# Editing a helical minibinder against ribosomal protein L30

The binder covered a surface of the bacterial 50S ribosomal protein L30 where strands bearing nonpolar side chains and serines were flanked by helices and loops rich in charged residues. The binder was a 79-residue miniprotein that met this surface mainly with its second and third helices.

Target sequence: MSGVNKTNGGVIAHALQRLRNQYGFKGSDKEARRLLGICRKVAGNTDKILISSKSLKAHGISAEKLKKLGIPDGKLFAIISRGVVISVMEVAEFRKRNK

Starting binder: SRRTRRFIDRALRRYLRELRRFLREGLRADIDDVLMLAYRTSKVLRRYGSAMSPERRRQYEALLDEIPAKIAALSAAQQ

Structure prediction before any mutation:
């Protein structure tokens, strides 16, 4: 996937910035990209996925791992367009913006 | 259904206009509002793309591919 993957590797900087700045992510940028990359993989061809241990357990992301990273289990969506993670937001924020 | 198709066409034309405006001008302050338009467009294309003309589908797909790249370029320019 040439243009999209070359530009941002499947996760744009804006999504990382939201995760870090608005939700208190406690890991490195590398860890954030890995987490969101897993979300993209698990989501397949869908438009969003809940960042939760239930969704991500098969890829080594436990509830304990999410807690250590500062991510509230099952409270955030990774928002996806054309196979790229473009944003991260709380379920309530997503609902408000998706009106 | 015919009613559903008309609603989809109207919504996509609005989304397309706003996405093109962002690509041209970058005037919206709230990036997440633009990204929600991209999300909605992507969702409609995935769910209903077989019901629209291939030409219009390709046009929307090209626009959607430009949005993350434009945002990345804007972020890089601020460095």
């Amino acid at each position: 996937m040439s243009g999209v993957n070359k530009t941002n590797g499947g996760v744009i900087a804006h999504a990382l910035q939201r995760l870090r700045n608005q939700y208190g992510f406690k890991g490195s940028d590398k860890e954030a990209r890995r987490l969101l990359g897993i979300c993209r993989k698990v989501a397949g061809n869908t438009d969003k996925i809940l960042i939760s241990s239930k969704s991500l357990k098969a890829h080594g992301i436990s509830a304990e791992k999410l807690k250590k990273l500062g991510i509230p289990d099952g409270k955030l969506f990774a928002i996806i367009s054309r196979g790229v993670v473009i944003s991260v937001m709380e379920v309530a924020e997503f609902r408000k913006r998706n009106k | 259904s015919r009613r559903t198709r008309r609603f989809i066409d109207r919504a996509l034309r609005r989304y397309l206009r706003e996405l093109r405006r962002f690509l041209r001008e970058g005037l919206r302050a709230d990036i997440d509002d633009v990204l929600m338009l991209a999300y909605r467009t992507s969702k409609v294309l995935r769910r209903y793309g077989s019901a629209m003309s291939p030409e219009r589908r390709r046009q929307y797909e090209a626009l959607l591919d430009e949005i993350p790249a434009k945002i990345a370029a804007l972020s890089a320019a601020q460095q």

All structures and binding effects described here, however plausible, were computed and not measured. Each variant was built on and compared with the template, meaning the best design up to that point. Edited positions always belong to the binder.

## Tyr39→Met and Ser42→Asn

Combining Tyr39→Met with Ser42→Asn left predicted affinity about the same. In helix 2, methionine lay against the same target residues as tyrosine had: Asp47, Ile79 and Phe94. Asn42 rested on target Arg82, giving up the serine's hydrogen bond to that residue's backbone and its contact with target Ser81. The flexible methionine apparently filled the space adequately. The starting design remained the template.

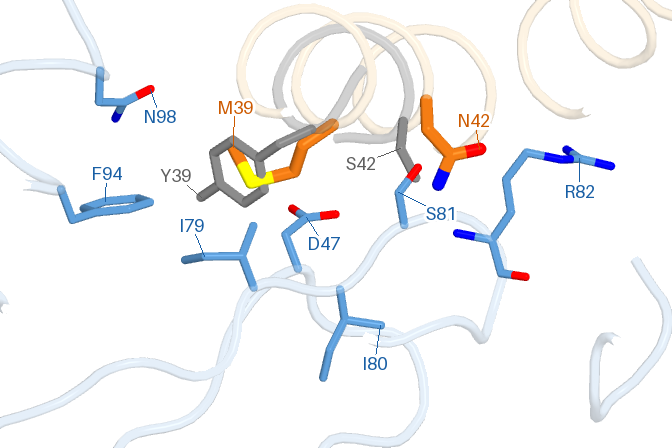
Tyr39→Met and Ser42→Asn near target Asp47, Ile79, Ser81, Arg82 and Phe94, with old side chains in gray, new ones in orange and target residues in blue. The close-ups each come from a single predicted structure, whose polar contacts are dashed; the text counts only contacts that most of the models share.

## Ile31→Ala and Arg40→Pro

With Ile31→Ala and Arg40→Pro, computed binding went down. Alanine only grazed target His14, against which isoleucine had packed. Proline lost the arginine's hydrogen bonds to target Asn98 and the backbone of Arg97. Lacking an amide hydrogen, it may also have disturbed helix 2, although the effects of the edits could not be separated. Neither was kept.

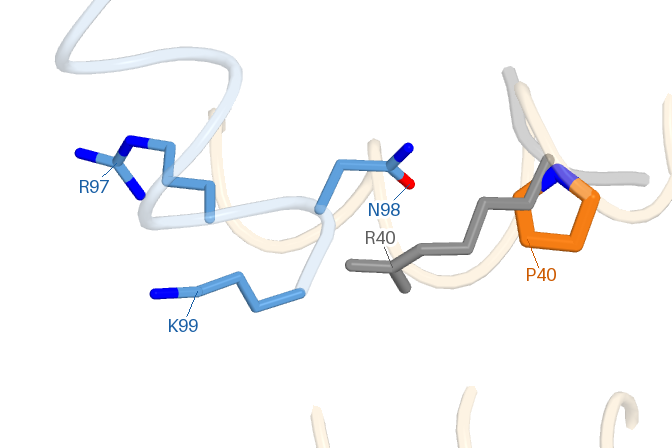
Arg40→Pro beside target Arg97, Asn98 and Lys99.

## Tyr39→Gln and Lys43→Arg

Tyr39→Gln with Lys43→Arg made little difference to predicted binding. Glutamine traded packing on target Ile79 and Phe94 for hydrogen bonds to the backbone of target Asp47 and Ile80. Arg43 formed a salt bridge with Asp47, which lysine had only packed against, while binder Arg40 lost its hydrogen bonds. Gains and losses may have cancelled, and the template stood.

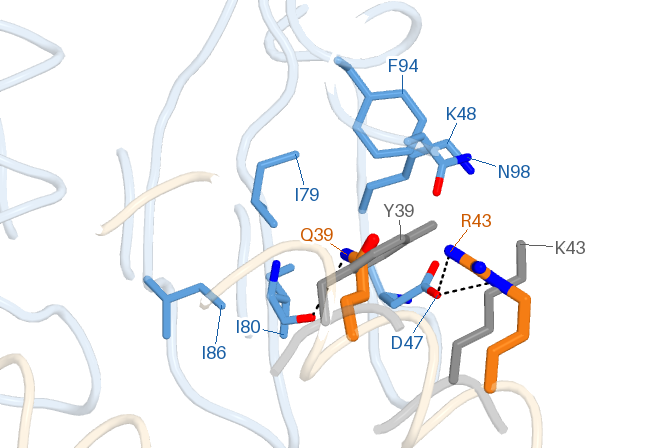
Tyr39→Gln and Lys43→Arg near target Asp47, Ile79, Ile80 and Phe94.

## Asp65→Asn

After Asp65→Asn, predicted affinity was essentially unchanged. The aspartate in helix 3 had touched target Val4 and formed a salt bridge with target Arg82, whereas asparagine made no lasting contact. Binder Glu61 still paired with Arg82, which may explain why this charge was dispensable. The edit was not adopted.

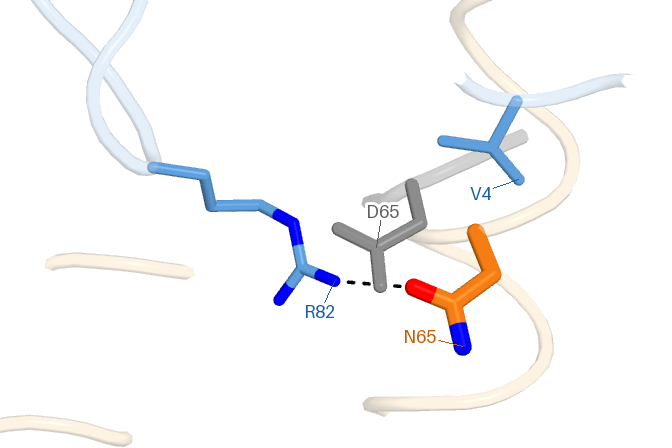
Asp65→Asn beside target Val4 and Arg82.

## Arg46→Ala and Ala72→Ile

The variant carrying Arg46→Ala and Ala72→Ile was less likely to bind, by the model. Shortening Arg46 in helix 2 removed a salt bridge with target Asp47 and a hydrogen bond to the backbone of target Asn45. In helix 3, Ile72 reached target Ile12, which alanine had not. The lost polar contacts were a plausible but unisolated cause, and both edits were dropped.

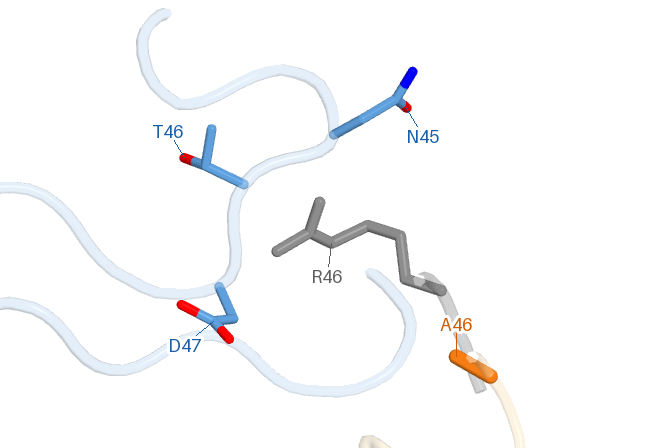
Arg46→Ala beside target Asn45, Thr46 and Asp47.

## Leu35→Ala and Ala51→Asp

Predicted affinity rose with Leu35→Ala and Ala51→Asp. Leucine in helix 2 had lain against target Ile12, His14 and Ile86, and alanine retained only Ile86. Position 51 had no persistent target contact in either form. Elsewhere, binder Tyr39 left target Ile79 and gained a hydrogen bond to target Lys48, and binder Pro68 settled onto target Val84 and Ile86.

The smaller side chain may have let the helices seat differently, although a contribution from Asp51 could not be excluded. This variant became the template.

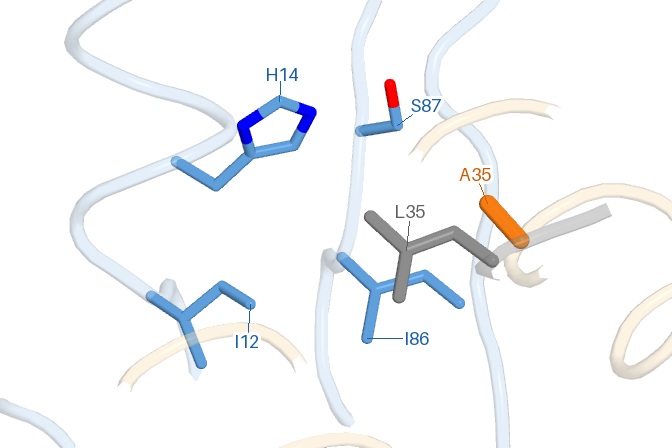
Leu35→Ala facing target Ile12, His14, Ile86 and Ser87.

## Phe7→Tyr

Phe7→Tyr left computed binding roughly level. Neither ring made sustained contact with the target from this position in helix 1, so the added hydroxyl had no partner across the interface. Phe7 was retained.

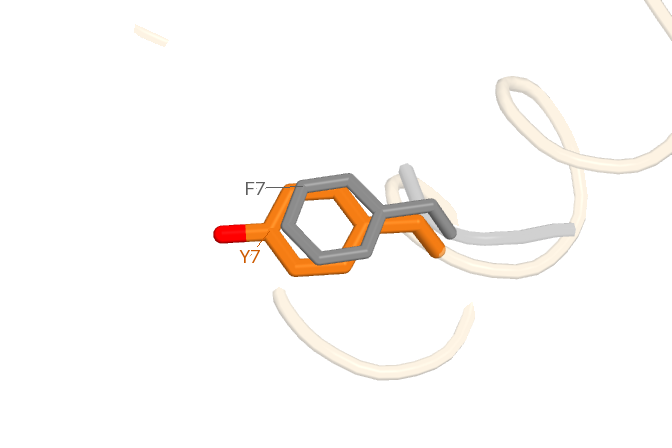
Phe7→Tyr, with no target residue near enough to be drawn.

## Pro68→Leu

Predicted binding was stronger with Pro68→Leu. Proline had packed on target Val84 and Ile86, and leucine lay against target Val4 and Arg82 instead. New hydrogen bonds joined binder Ser42 to target Ser81, binder Arg40 to target Asn98, and the backbone of binder Glu61 to Arg82. Binder Ile71, however, drew away from target Ile12 and His14.

Leucine restored a backbone amide hydrogen within helix 3, and the benefit may have come from a more regular helix as well as new packing. The edit was carried forward.

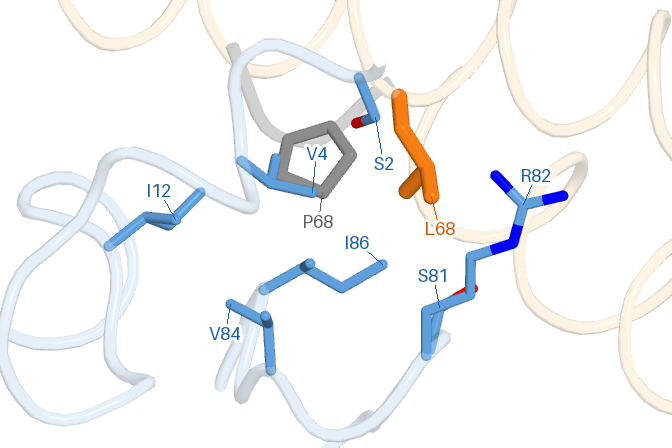
Pro68→Leu among target Val4, Arg82, Val84 and Ile86.

## Ala35→Lys

Ala35→Lys caused a large fall in predicted affinity. Where alanine had touched target Ile86, lysine hydrogen-bonded to target His14 and Ser87, but brought its positive charge close to target Arg18. Binder Asp32 also lost its hydrogen bond to His14 and its packing on His14 and Arg18. Charge repulsion and crowding probably outweighed the new bonds, so alanine stayed.

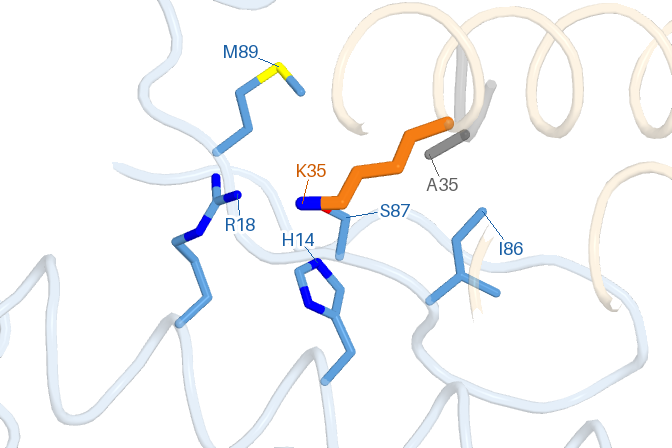
Ala35→Lys near target His14, Arg18, Ile86 and Ser87.

## Asp32→Ala and Leu68→Arg

Computed binding dropped when Asp32→Ala was paired with Leu68→Arg. Asp32, early in helix 2, had hydrogen-bonded to target His14 and Ser87 and formed a salt bridge with target Arg18. Alanine merely touched target Arg97. Arg68 exchanged the leucine's packing for a hydrogen bond to the backbone of target Ser81 and placed a like charge beside target Arg82. Either edit could have been responsible, and the template was unchanged.

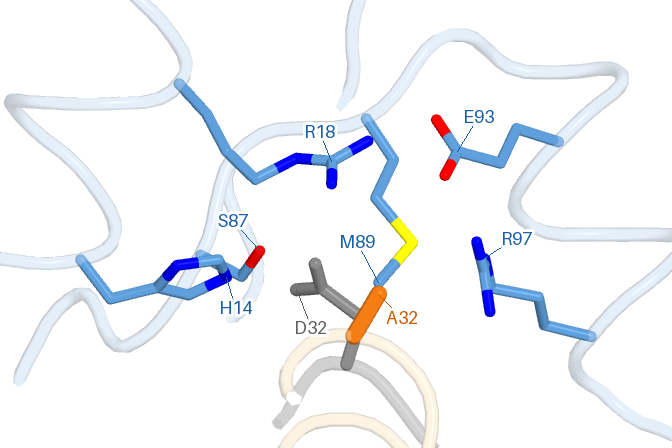
Asp32→Ala near target His14, Arg18, Ser87 and Arg97.

## Ala69→Val

Ala69→Val weakened predicted binding. Valine reached target Val4, whereas alanine had made no consistent contact. However, hydrogen bonds disappeared between the binder's Glu61 backbone and target Arg82, and between binder Gln78 and target His14. Valine's branched side chain suits helices less well than alanine's and may have shifted helix 3. It was discarded.

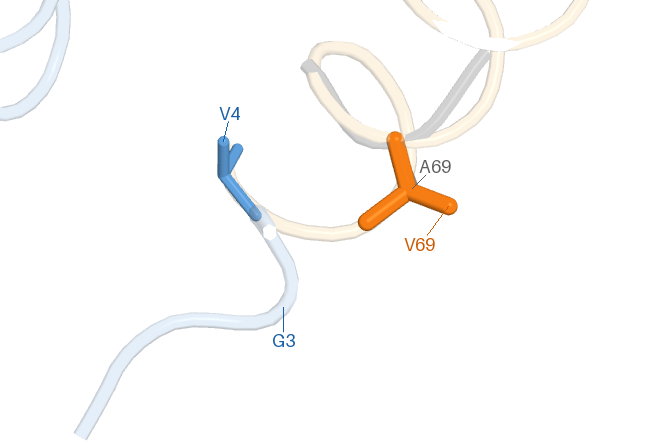
Ala69→Val near target Gly3 and Val4, with the old binder laid onto the new pose.

## Tyr39→Leu

Tyr39→Leu made the binder less likely to bind, according to the model. In this template, tyrosine packed on target Asp47, Lys48 and Phe94 and hydrogen-bonded to Lys48. Leucine touched only target Asp47 and Ile79, presumably lacking the reach and polar tip needed. Methionine and glutamine had been tolerated here, but alongside other edits and in a template without the Lys48 bond. Tyrosine was kept.

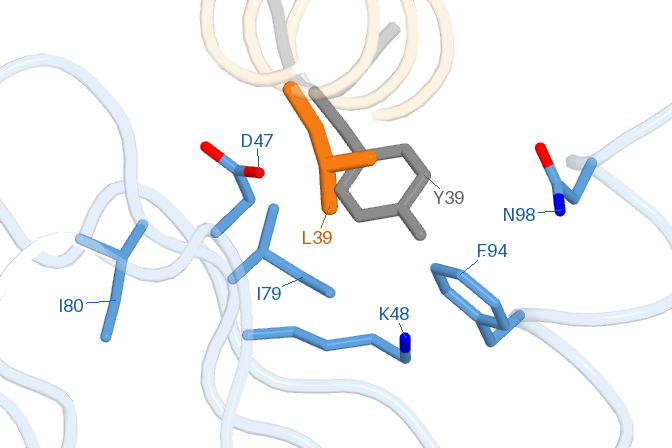
Tyr39→Leu among target Asp47, Lys48, Ile79 and Phe94.

## Tyr39→Asp and Leu68→Ile

Together, Tyr39→Asp and Leu68→Ile lowered predicted affinity. Aspartate lost the contacts with target Lys48 and set a negative charge next to target Asp47. Isoleucine left target Val4 and spread across target Ser81, Arg82, Val84 and Ile86. Repulsion at position 39 was a likely cost, but the isoleucine was never assessed alone. Neither edit went forward.

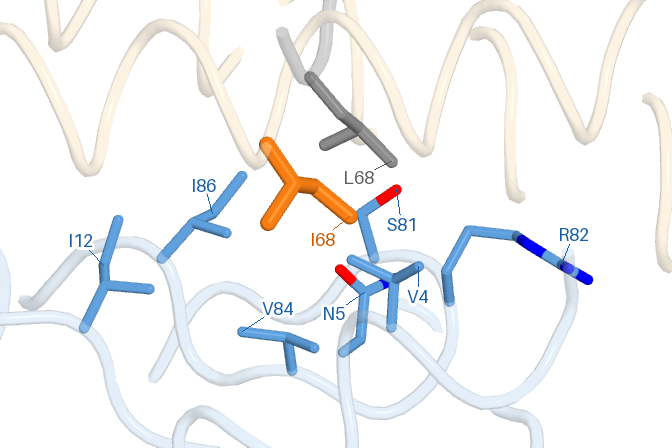
Leu68→Ile near target Val4, Ser81, Arg82, Val84 and Ile86.

## Ile31→Arg and Asp32→Glu

Ile31→Arg and Asp32→Glu had no clear effect on computed binding. Arginine packed on target His14 as isoleucine had. Glutamate preserved the hydrogen bonds to target His14 and Ser87 and the salt bridge with target Arg18, and avoided the aspartate's closeness to target Glu93. Either acid thus seemed able to serve this site, although binder Tyr39 lost its bond to target Lys48. The template was retained.

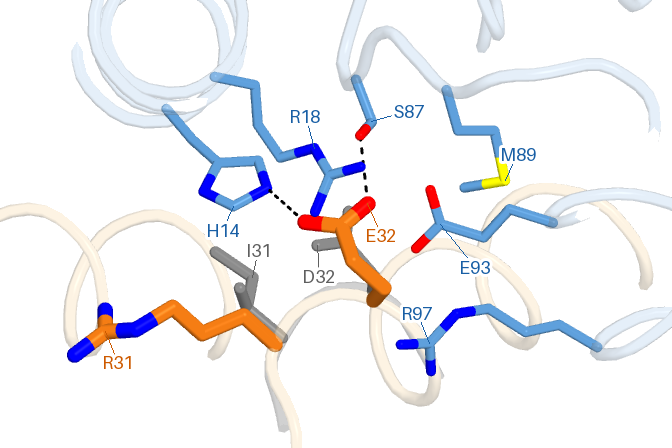
Ile31→Arg and Asp32→Glu near target His14, Arg18, Ser87 and Glu93.

## Tyr39→Phe

With Tyr39→Phe, predicted binding was weaker. The ring still lay against target Asp47, Lys48 and Phe94 and also reached target Ile79, but it could not hydrogen-bond to Lys48. The hydrogen bonds from binder Glu61 and Gln78 were lost too. Because only the hydroxyl had been removed, the result suggested that this group mattered in the current pose. The edit was rejected.

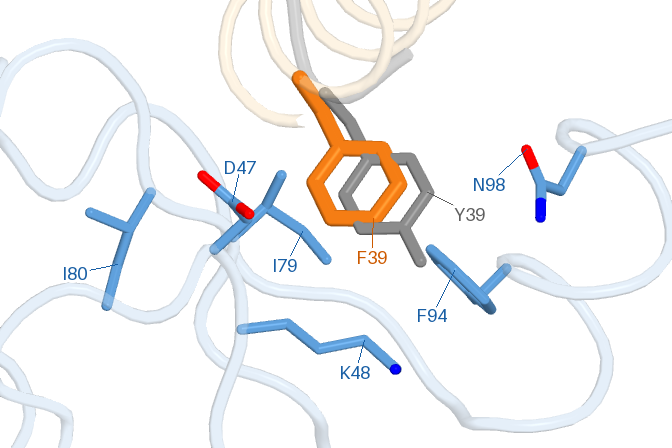
Tyr39→Phe among target Asp47, Lys48, Ile79 and Phe94.

## Ile71→His

Computed binding went up with Ile71→His. Isoleucine in helix 3 had touched only target Ile86. Histidine packed against target Ile12, His14 and Ile86 and hydrogen-bonded to the Ile86 backbone. Binder Leu68 gained contact with target Ser81 and Ile86, and binder Ser75 with Ile12, while binder Arg40 lost its hydrogen bonds.

A flat ring with polar nitrogens probably suited a site offering both nonpolar side chains and an accessible strand backbone. This variant replaced the template.

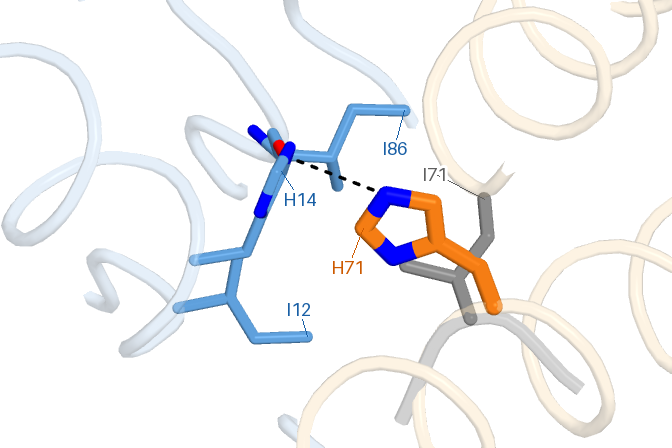
Ile71→His against target Ile12, His14 and Ile86.

## Tyr39→His and Leu64→Met

Predicted affinity fell with Tyr39→His and Leu64→Met. Histidine kept the packing on target Asp47, Lys48 and Phe94 but not the hydrogen bond to Lys48. Methionine in helix 3 rested on target Arg82 as leucine had, and binder Ser42 switched its hydrogen bond from target Ser81 to Asp47. The result resembled that of phenylalanine at position 39, though Met64 may have contributed. Both edits were set aside.

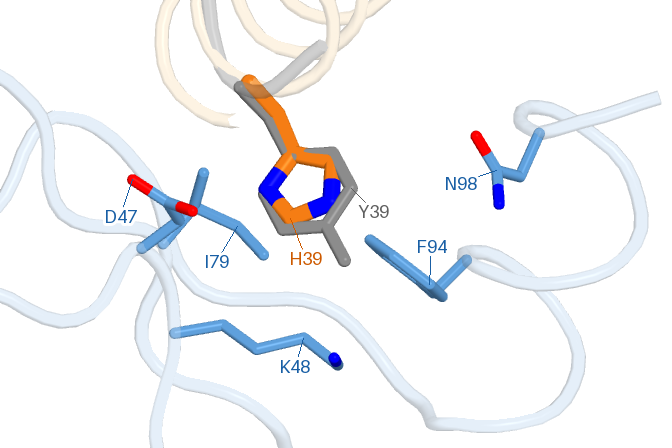
Tyr39→His among target Asp47, Lys48, Ile79 and Phe94.

## Glu61→Gln

Glu61→Gln left the binder about as likely to bind, by the model. Glutamine gave up the salt bridge with target Arg82 but kept the backbone hydrogen bond to it. Binder Asp65 still paired with Arg82, which suggested, as Asp65→Asn had, that one acid nearby was sufficient. The template did not change.

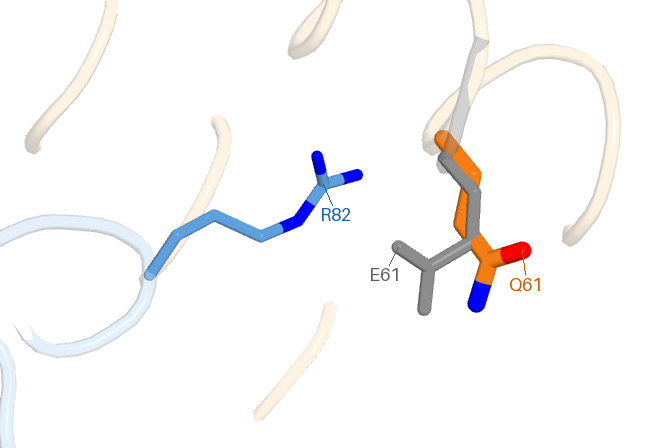
Glu61→Gln beside target Arg82.

## The final design

The best design carried Leu35→Ala, Ala51→Asp, Pro68→Leu and Ile71→His. Its predicted binding was far stronger than that of the starting binder, and its interface was modelled with confidence.

Final binder: SRRTRRFIDRALRRYLRELRRFLREGLRADIDDVAMLAYRTSKVLRRYGSDMSPERRRQYEALLDEILAKHAALSAAQQ

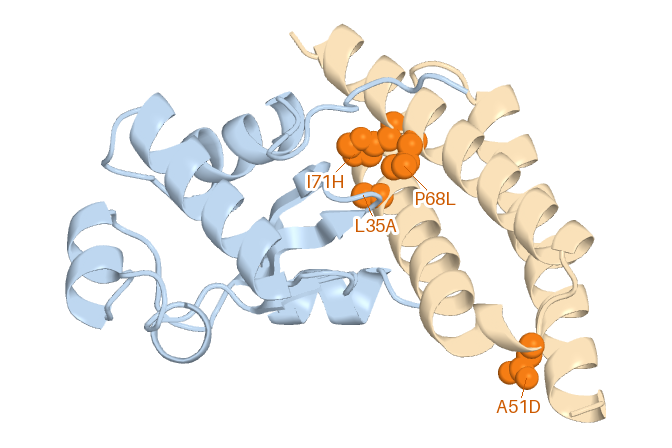
The final complex, with the target in pale blue, the binder in pale orange and side chains that differ from the start as orange spheres.

## What the target wanted from a binder

Along helix 2, the predictions favored an acid at position 32 facing target His14, Arg18 and Ser87, and a small residue at 35 over target Ile86. Once the bond to target Lys48 had formed, they favored tyrosine at 39 over every replacement tried. Binder Arg46, paired with target Asp47, appeared worth keeping, although it was only removed alongside another edit. Binder Asp30 and Asp33 paired with target Arg97, and binder Met36 lay on target Met89 and Phe94, but these positions were never varied.

Along helix 3, the predictions favored leucine at 68, against target Ser81, Arg82 and Ile86, and histidine at 71, which combined packing with a backbone hydrogen bond. Either acid facing Arg82, at binder position 61 or 65, could be neutralized alone.

The predictions weighed most clearly against lysine at 35, beside target Arg18, and also against valine at 69 and leucine or phenylalanine at 39. Paired edits gave less certain grounds for avoiding proline within the contacting helices, an acid at 39 beside target Asp47, and arginine at 68 beside target Arg82.